# Fitting a nanobody to a cyclophilin-like fold protein

How does a binder cover aromatic rings while also satisfying the acidic side chains around them? Rings favor close nonpolar packing, whereas carboxylates need water or polar partners. This site, on a cyclophilin-like fold protein from the Terrabacteria group, presents a nanobody with both.

Target sequence: MTTPIQIRIGDTVINGSLNDTAPAQALLSRLPLTLNFEDLNGEEKIGHLDQELPMTGMPASDDPFPGDIGYYAPWGNVVFYYGDVSRYDGIARIGTLEQTAPIQRHDGDFSATIQRAN

Starting nanobody: QVKLEESGGGSVQTGGSLRLTCAASGRSISEYPMGWFRQAPGKEREFVSGISKAGLYAGYADSVKGRFTISRDNAKNTVDLQMNSLKPEDTAIYYCAAADRPGRGKEPSSYDYWGQGTQVTVSS

In silico complex, binder last:
């Protein structure tokens, strides 16, 4: 089961979904959320959460693909993956984006609102 | 600036236990992911354990899983490392570290503030 979401960055809206994992469900319960994102290594955009998500039932490590939405538990960040990222302990894949180009083309830091779709 | 100070090191025999404490001052550690690293003579500093800001996630190097437990007490401004079933291979200087920037991984370069270290010696 997945839950449709939208990510709004200024005038741009990106469709996606969150899955039924524990961290994804905890994040869903907190929507709508506005987070500040910054680029890490030209591979991902990371958004800083104030409250950590549970990692119950998640694998010890994961190897995300471009288009995945992740949660990096050691630092407590929501992640939009658009490049190649190696396997790391503490990555949870919690959802997907329908498009990566609108995420990738942002220069500098940006604010995004994550909300349920309808 | 946050200052970190380790204590609790010492000498024990194989199979023994020690509890290390990292006491922070200057700032609350509630804002920082924290870690423990160690450095044996002639070797590079290596990751031992890390803990997220609220403590909901703790990670361990494979060599210490099941033997070591990291914990934090943000009200007391401390991070502890309980070390059980110690082996001679655990002999090292142990360092507490705090991360103040976004990052990933287990590298020392992901951490911004460091203690001076405490010696742990495990004899046969």
């Amino acid at each position: 089961m997945t839950t449709p979401i939208q990510i709004r960055i200024g005038d741009t809206v990106i469709n996606g979904s969150l899955n039924d994992t524990a961290p994804a469900q905890a994040l869903l319960s907190r929507l709508p959320l506005t987070l500040n994102f910054e680029d890490l290594n030209g591979e991902e955009k990371i958004g800083h959460l104030d409250q950590e998500l549970p990692m119950t039932g998640m694998p010890a490590s994961d190897d995300p693909f471009p288009g995945d939405i992740g949660y990096y538990a050691p630092w407590g960040n929501v992640v939009f993956y658009y490049g190649d990222v190696s396997r790391y302990d503490g990555i949870a894949r919690i959802g997907t984006l329908e498009q990566t180009a609108p995420i990738q083309r942002h220069d500098g830091d940006f604010s995004a609102t994550i909300q349920r779709a309808n | 600036q946050v200052k970190l100070e380790e204590s609790g090191g010492g000498s024990v025999q194989t199979g023994g236990s020690l509890r290390l404490t990292c006491a922070a001052s200057g700032r609350s550690i509630s804002e920082y992911p924290m870690g423990w690293f160690r450095q044996a003579p002639g070797k590079e500093r290596e990751f031992v354990s890390g803990i997220s800001k609220a403590g909901l996630y703790a990670g361990y190097a494979d060599s210490v899983k099941g033997r070591f437990t990291i914990s934090r007490d943000n009200a007391k401004n401390t991070v502890d490392l309980q070390m059980n079933s110690l082996k001679p291979e655990d002999t090292a200087i142990y360092y507490c570290a705090a991360a103040d920037r976004p990052g990933r991984g287990k590298e020392p370069s992901s951490y911004d503030y460091w203690g001076q270290g405490t010696q742990v010696t495990v004899s046969s």

All structures and binding effects here are computed rather than measured, and may be mistaken. Numbering runs sequentially along each chain and follows no antibody scheme. Each variant is compared with its parent, the best design so far.

## The CDR2 loop

If L to K at position 56 is tested, it should come out far behind the parent. Binder L56 rests against target E52 and hydrogen-bonds to it through the backbone. Lysine might seem a natural partner for glutamate, but the variant cannot be placed reliably on the target. Leucine's branched, nonpolar shape may matter more than charge.

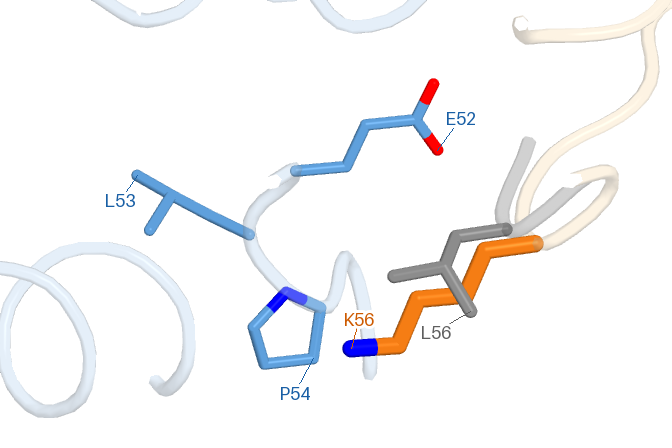
L to K at position 56, overlaid on the parent's pose near target E52, L53 and P54, with the old side chain gray, the new one orange and target residues blue. Here and below, any dashes link polar atoms that lie close in one sampled model; the text counts only contacts that most of the models share.

With Y to L at position 57 in place, the modelled binder appears to underperform the parent by a wide margin. The tyrosine lies against target A73, P74 and G90. No dependable pose emerges with leucine, which may be too small to span that surface.

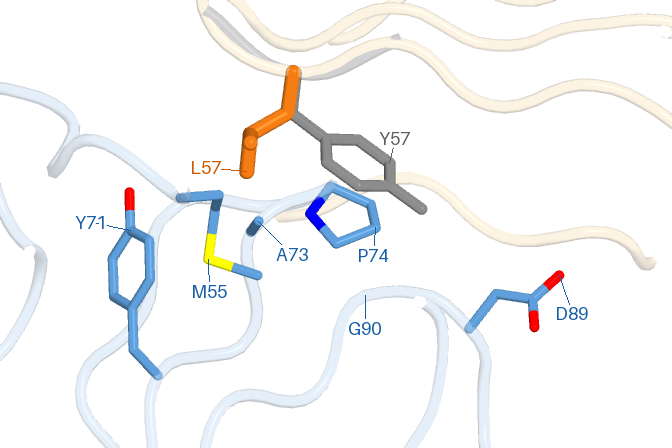
Y to L at position 57, overlaid on the parent's pose near target A73, P74 and G90.

G to Y at position 55 in the binder produces much looser predicted binding than the parent's. The glycine only grazes target E52, and the variant's placement is uncertain, so contacts offer no explanation. The loop may need a backbone shape that glycine adopts easily.

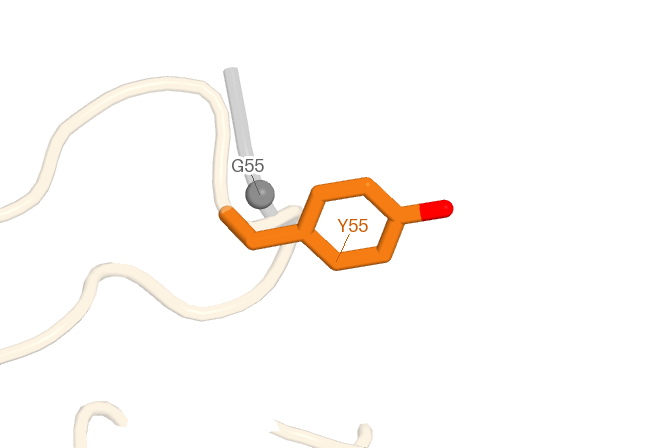
G to Y at position 55, with no target residue near enough to draw.

## CDR3 against the target's strands

According to the prediction, the variant with P to S at position 102 binds the target better than the parent. Proline sits against target E38, I46 and H48. Serine keeps the I46 contact and hydrogen-bonds to E38, although packing on H48 is lost, as is that of binder R104 on target E44. A hydroxyl plausibly suits the carboxylate better than a nonpolar ring does. S102 is carried forward.

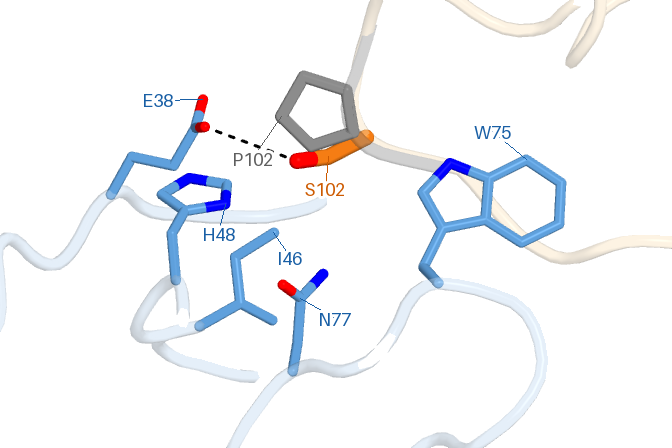
P to S at position 102, with target E38, I46 and H48.

A change is made to the binder: R to G at position 104. The predicted outcome is a steep decline in binding. Arginine lies along target L40, Y72, V85 and Y88 and forms salt bridges with E43 and E44. Glycine offers neither reach nor charge, which probably explains why no convincing complex emerges.

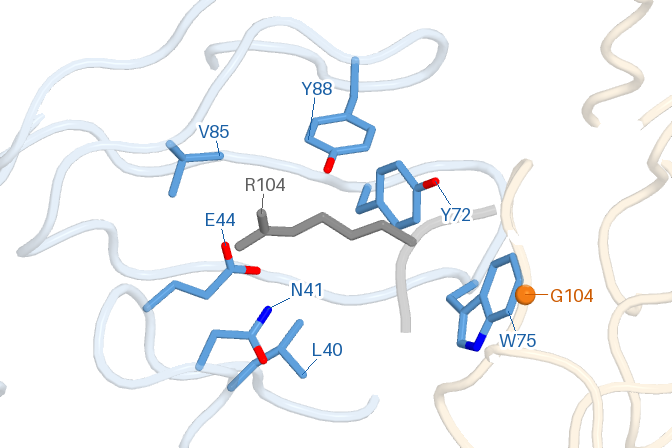
R to G at position 104, overlaid on the parent's pose near target L40, E44, Y72 and Y88.

## Loop glycines and the surroundings of target W75

In simulations of the complex, the variant with G to L at position 55 binds far less favorably than the parent. Glycine has almost no contact to lose, yet leucine, like tyrosine, leaves the pose unsettled. This suggests that the loop tolerates bulk poorly here, whether aromatic or aliphatic.

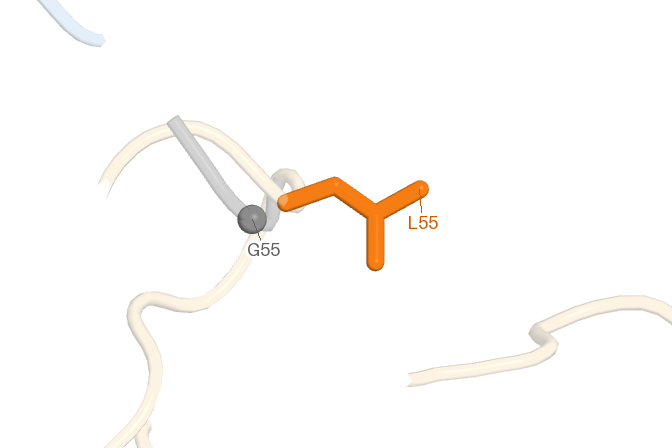
G to L at position 55, overlaid on the parent's pose, with no target residue near enough to draw.

If Y to T at position 111 is tested, it should finish well behind the parent. Binder Y111 leans against target W75. The variant has no reliable placement, perhaps because threonine is too short to replace that contact between aromatic side chains.

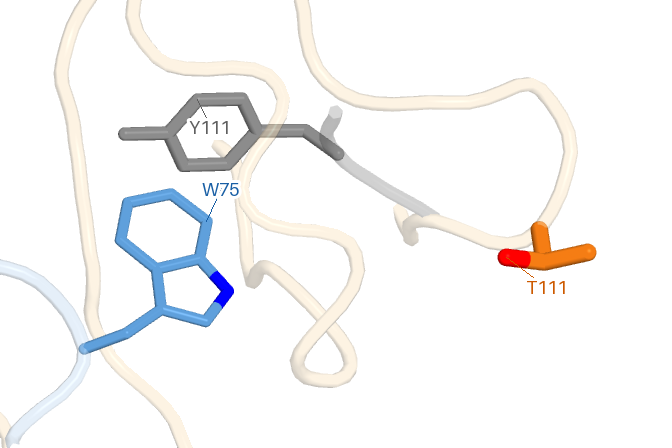
Y to T at position 111, overlaid on the parent's pose beside target W75.

With G to Y at position 103 in place, the binder is predicted to fall far short of the parent. Glycine only brushes target L40, Y72 and W75, while tyrosine settles against L40. Binder S102 also gains hydrogen bonds to target H48 and N77, and binder R104 regains packing on target E44. These gains do not explain the decline, which might reflect strain in the loop.

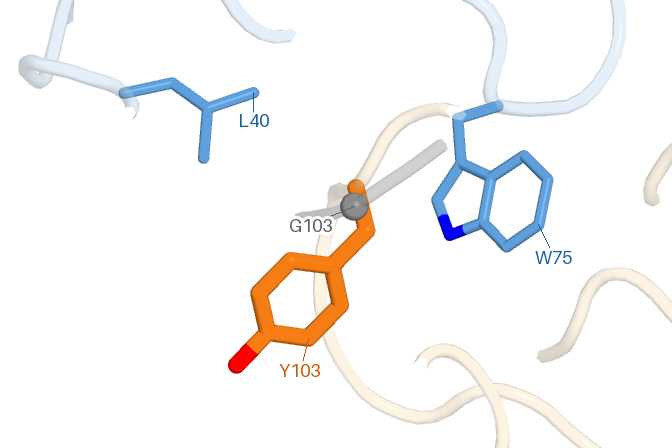
G to Y at position 103, with target L40 and W75.

G to P at both positions 103 and 105 produces much looser computed binding than the parent's. Binder G103 makes only glancing contact, but the backbone of G105 hydrogen-bonds to target Y72. Proline restricts backbone angles and lacks an amide hydrogen, so either edit could disrupt this stretch. The resulting pose is too uncertain to interpret.

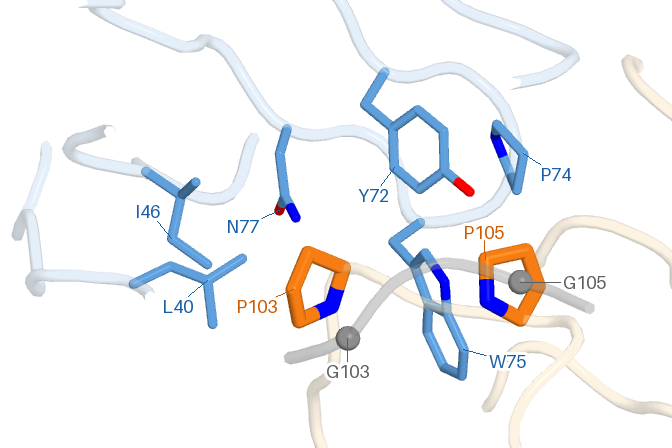
G to P at positions 103 and 105, with target L40, Y72, P74 and W75.

According to the prediction, the variant with Y to D at position 111 binds far worse than the parent. The ring that meets target W75 gives way to a short, charged group, and no trustworthy pose results. Together with the threonine variant, this suggests a need for a broad packing surface.

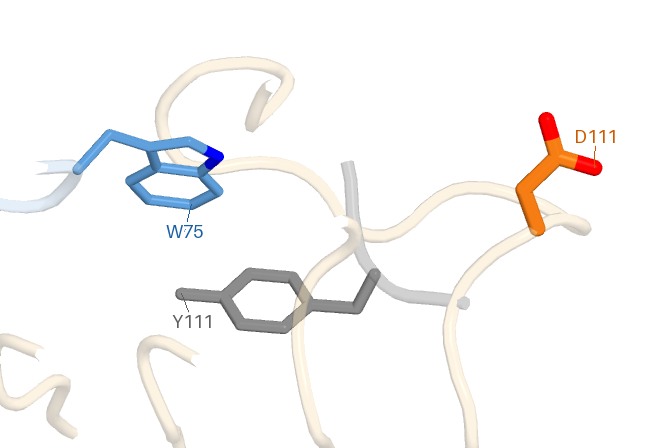
Y to D at position 111, overlaid on the parent's pose beside target W75.

## Contacts around target E52, P74 and W75

Two changes are made to the binder: S to H at position 52 and R to T at position 101. The expected outcome is a large decline in binding. Binder S52 hydrogen-bonds to target E52 and touches P74, while the backbone of binder R101 bonds to target W75. Histidine may crowd the site, or threonine may reshape CDR3, but the pose is unresolved and neither edit is isolated.

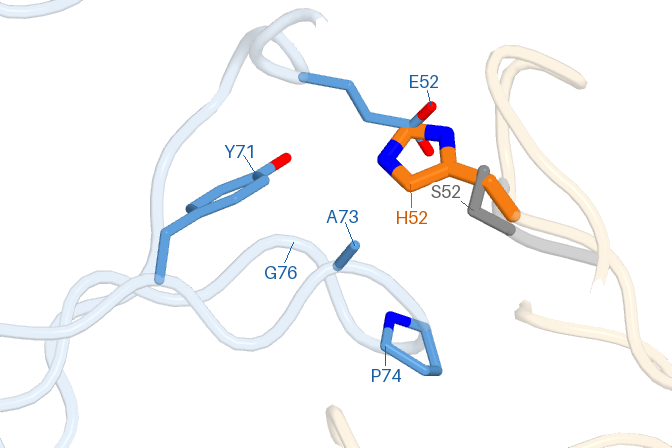
S to H at position 52, overlaid on the parent's pose near target E52, A73 and P74.

In simulations, the variant with A to N at position 54 and L to E at position 56 binds much less favorably than the parent. Both original residues rest on target E52 and hydrogen-bond to it through their backbones. The new arrangement is uncertain. Charge repulsion could contribute, but lysine also fares poorly at 56, so losing leucine may be the shared problem.

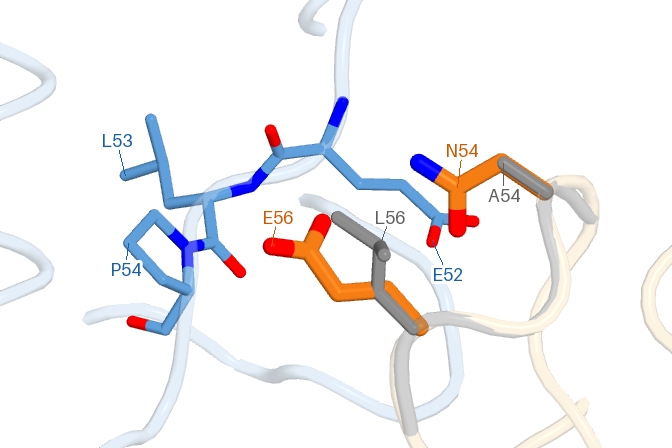
A to N at position 54 and L to E at position 56, overlaid on the parent's pose near target E52, L53 and P54.

If A to M at position 99 and Y to S at position 111 are tested together, they should come out far behind the parent. Methionine keeps alanine's contact with target W75, but serine loses tyrosine's and finds no steady partner. Binder R101 gains hydrogen bonds to the backbone of target L49, W75 and G76. Meanwhile, binder S52, G105 and S110 lose their respective contacts with target P74, Y72 and W75. Removing Y111 is a likely cause, given the other variants there, though methionine may contribute.

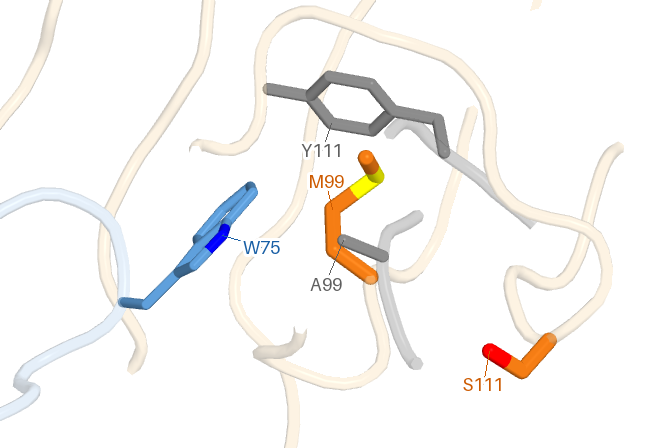
A to M at position 99 and Y to S at position 111, with target W75.

With Y to V at position 57 and S to T at position 102 in place, the modelled binder appears to trail the parent badly. Valine removes the ring covering target A73, P74 and G90. Threonine keeps a hydroxyl but adds a methyl where serine meets target E38 and I46. No clear pose emerges. The earlier leucine variant casts suspicion on position 57, without clearing threonine.

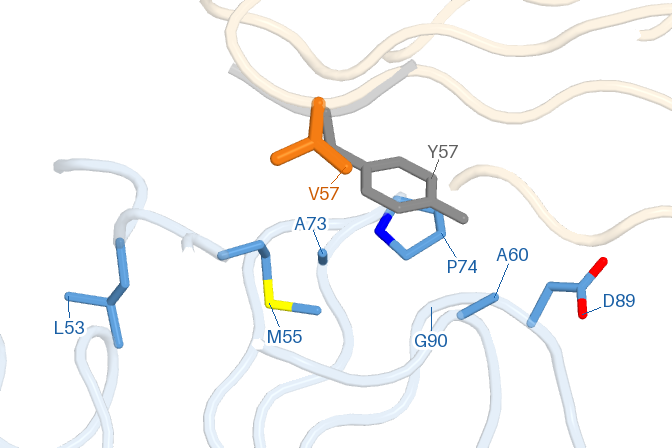
Y to V at position 57, overlaid on the parent's pose near target A73, P74 and G90.

## CDR3 along target Y72, W75 and D89

R to K at position 101 together with K to R at position 106 produces tighter predicted binding than the parent's. Position 101 retains its backbone hydrogen bond to target W75, and 106 retains its packing and salt bridge with target D89. Binder R104 again lies against target E44. Such similar contacts do not clearly explain the gain, and neither edit can be credited alone. Both are carried forward.

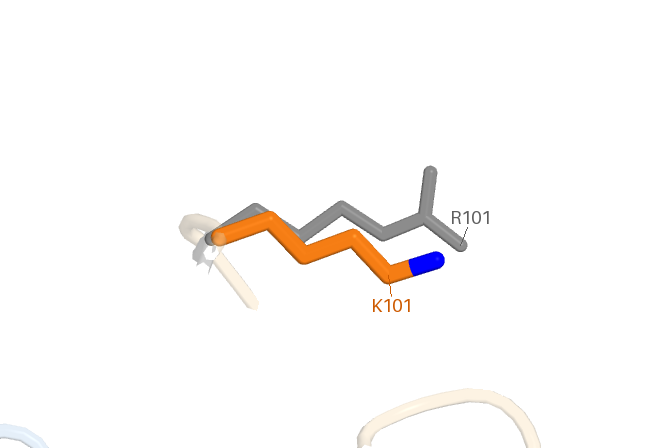
R to K at position 101, with no target residue near enough to draw.

According to the prediction, the variant with G to E at position 105 binds better than the parent. The backbone hydrogen bond to target Y72 survives, and the new side chain lies against target P74 and W75. Binder R104 gives up packing on target L40 and E44 and its salt bridge with E43. Glutamate's methylene groups may add enough packing to outweigh those losses, without constraining the backbone as proline does. E105 is kept.

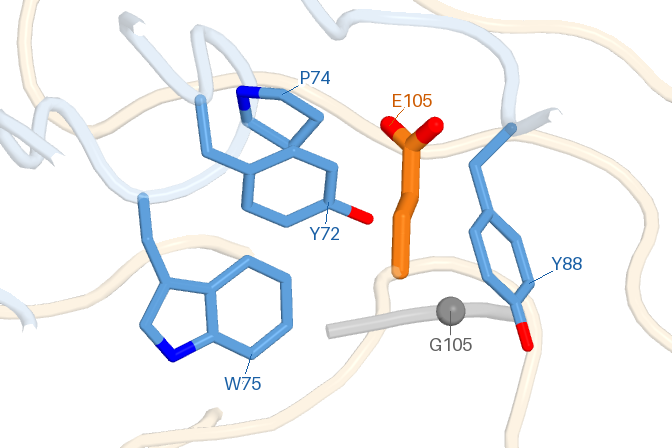
G to E at position 105, with target Y72, P74, W75 and Y88.

## The whole interface

The best design combines S102, K101, R106 and E105. It is predicted to bind far better than the starting nanobody, and its interface is modelled with confidence.

Final nanobody: QVKLEESGGGSVQTGGSLRLTCAASGRSISEYPMGWFRQAPGKEREFVSGISKAGLYAGYADSVKGRFTISRDNAKNTVDLQMNSLKPEDTAIYYCAAADKSGREREPSSYDYWGQGTQVTVSS

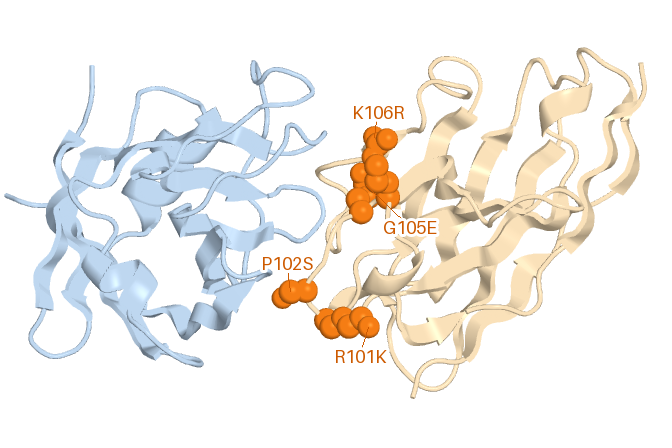
The final complex, with the target pale blue, the binder pale orange and side chains that differ from the start as orange spheres.

The predictions favor a binder that surrounds target W75, here with P33, A99, E105, S110, Y111 and the backbone of K101. They favor keeping tyrosine at binder positions 57 and 111, and leucine at 56, where the CDR2 backbone and binder S52 hold target E52.

The target's other acidic residues appear to want well-placed polar partners: a small hydroxyl at binder position 102 for E38, arginine at 104 for E44, and a positive side chain at 106 for D89. Arginine at 106 is favored in combination with lysine at 101.

The predictions argue against shrinking binder Y57, R104 or Y111, putting a charge at 56, adding bulk at G55 or G103, or placing prolines at both 103 and 105. Among the binder's glycines tested, they reward a side chain only at 105, where glutamate adds packing while the backbone keeps its hydrogen bond.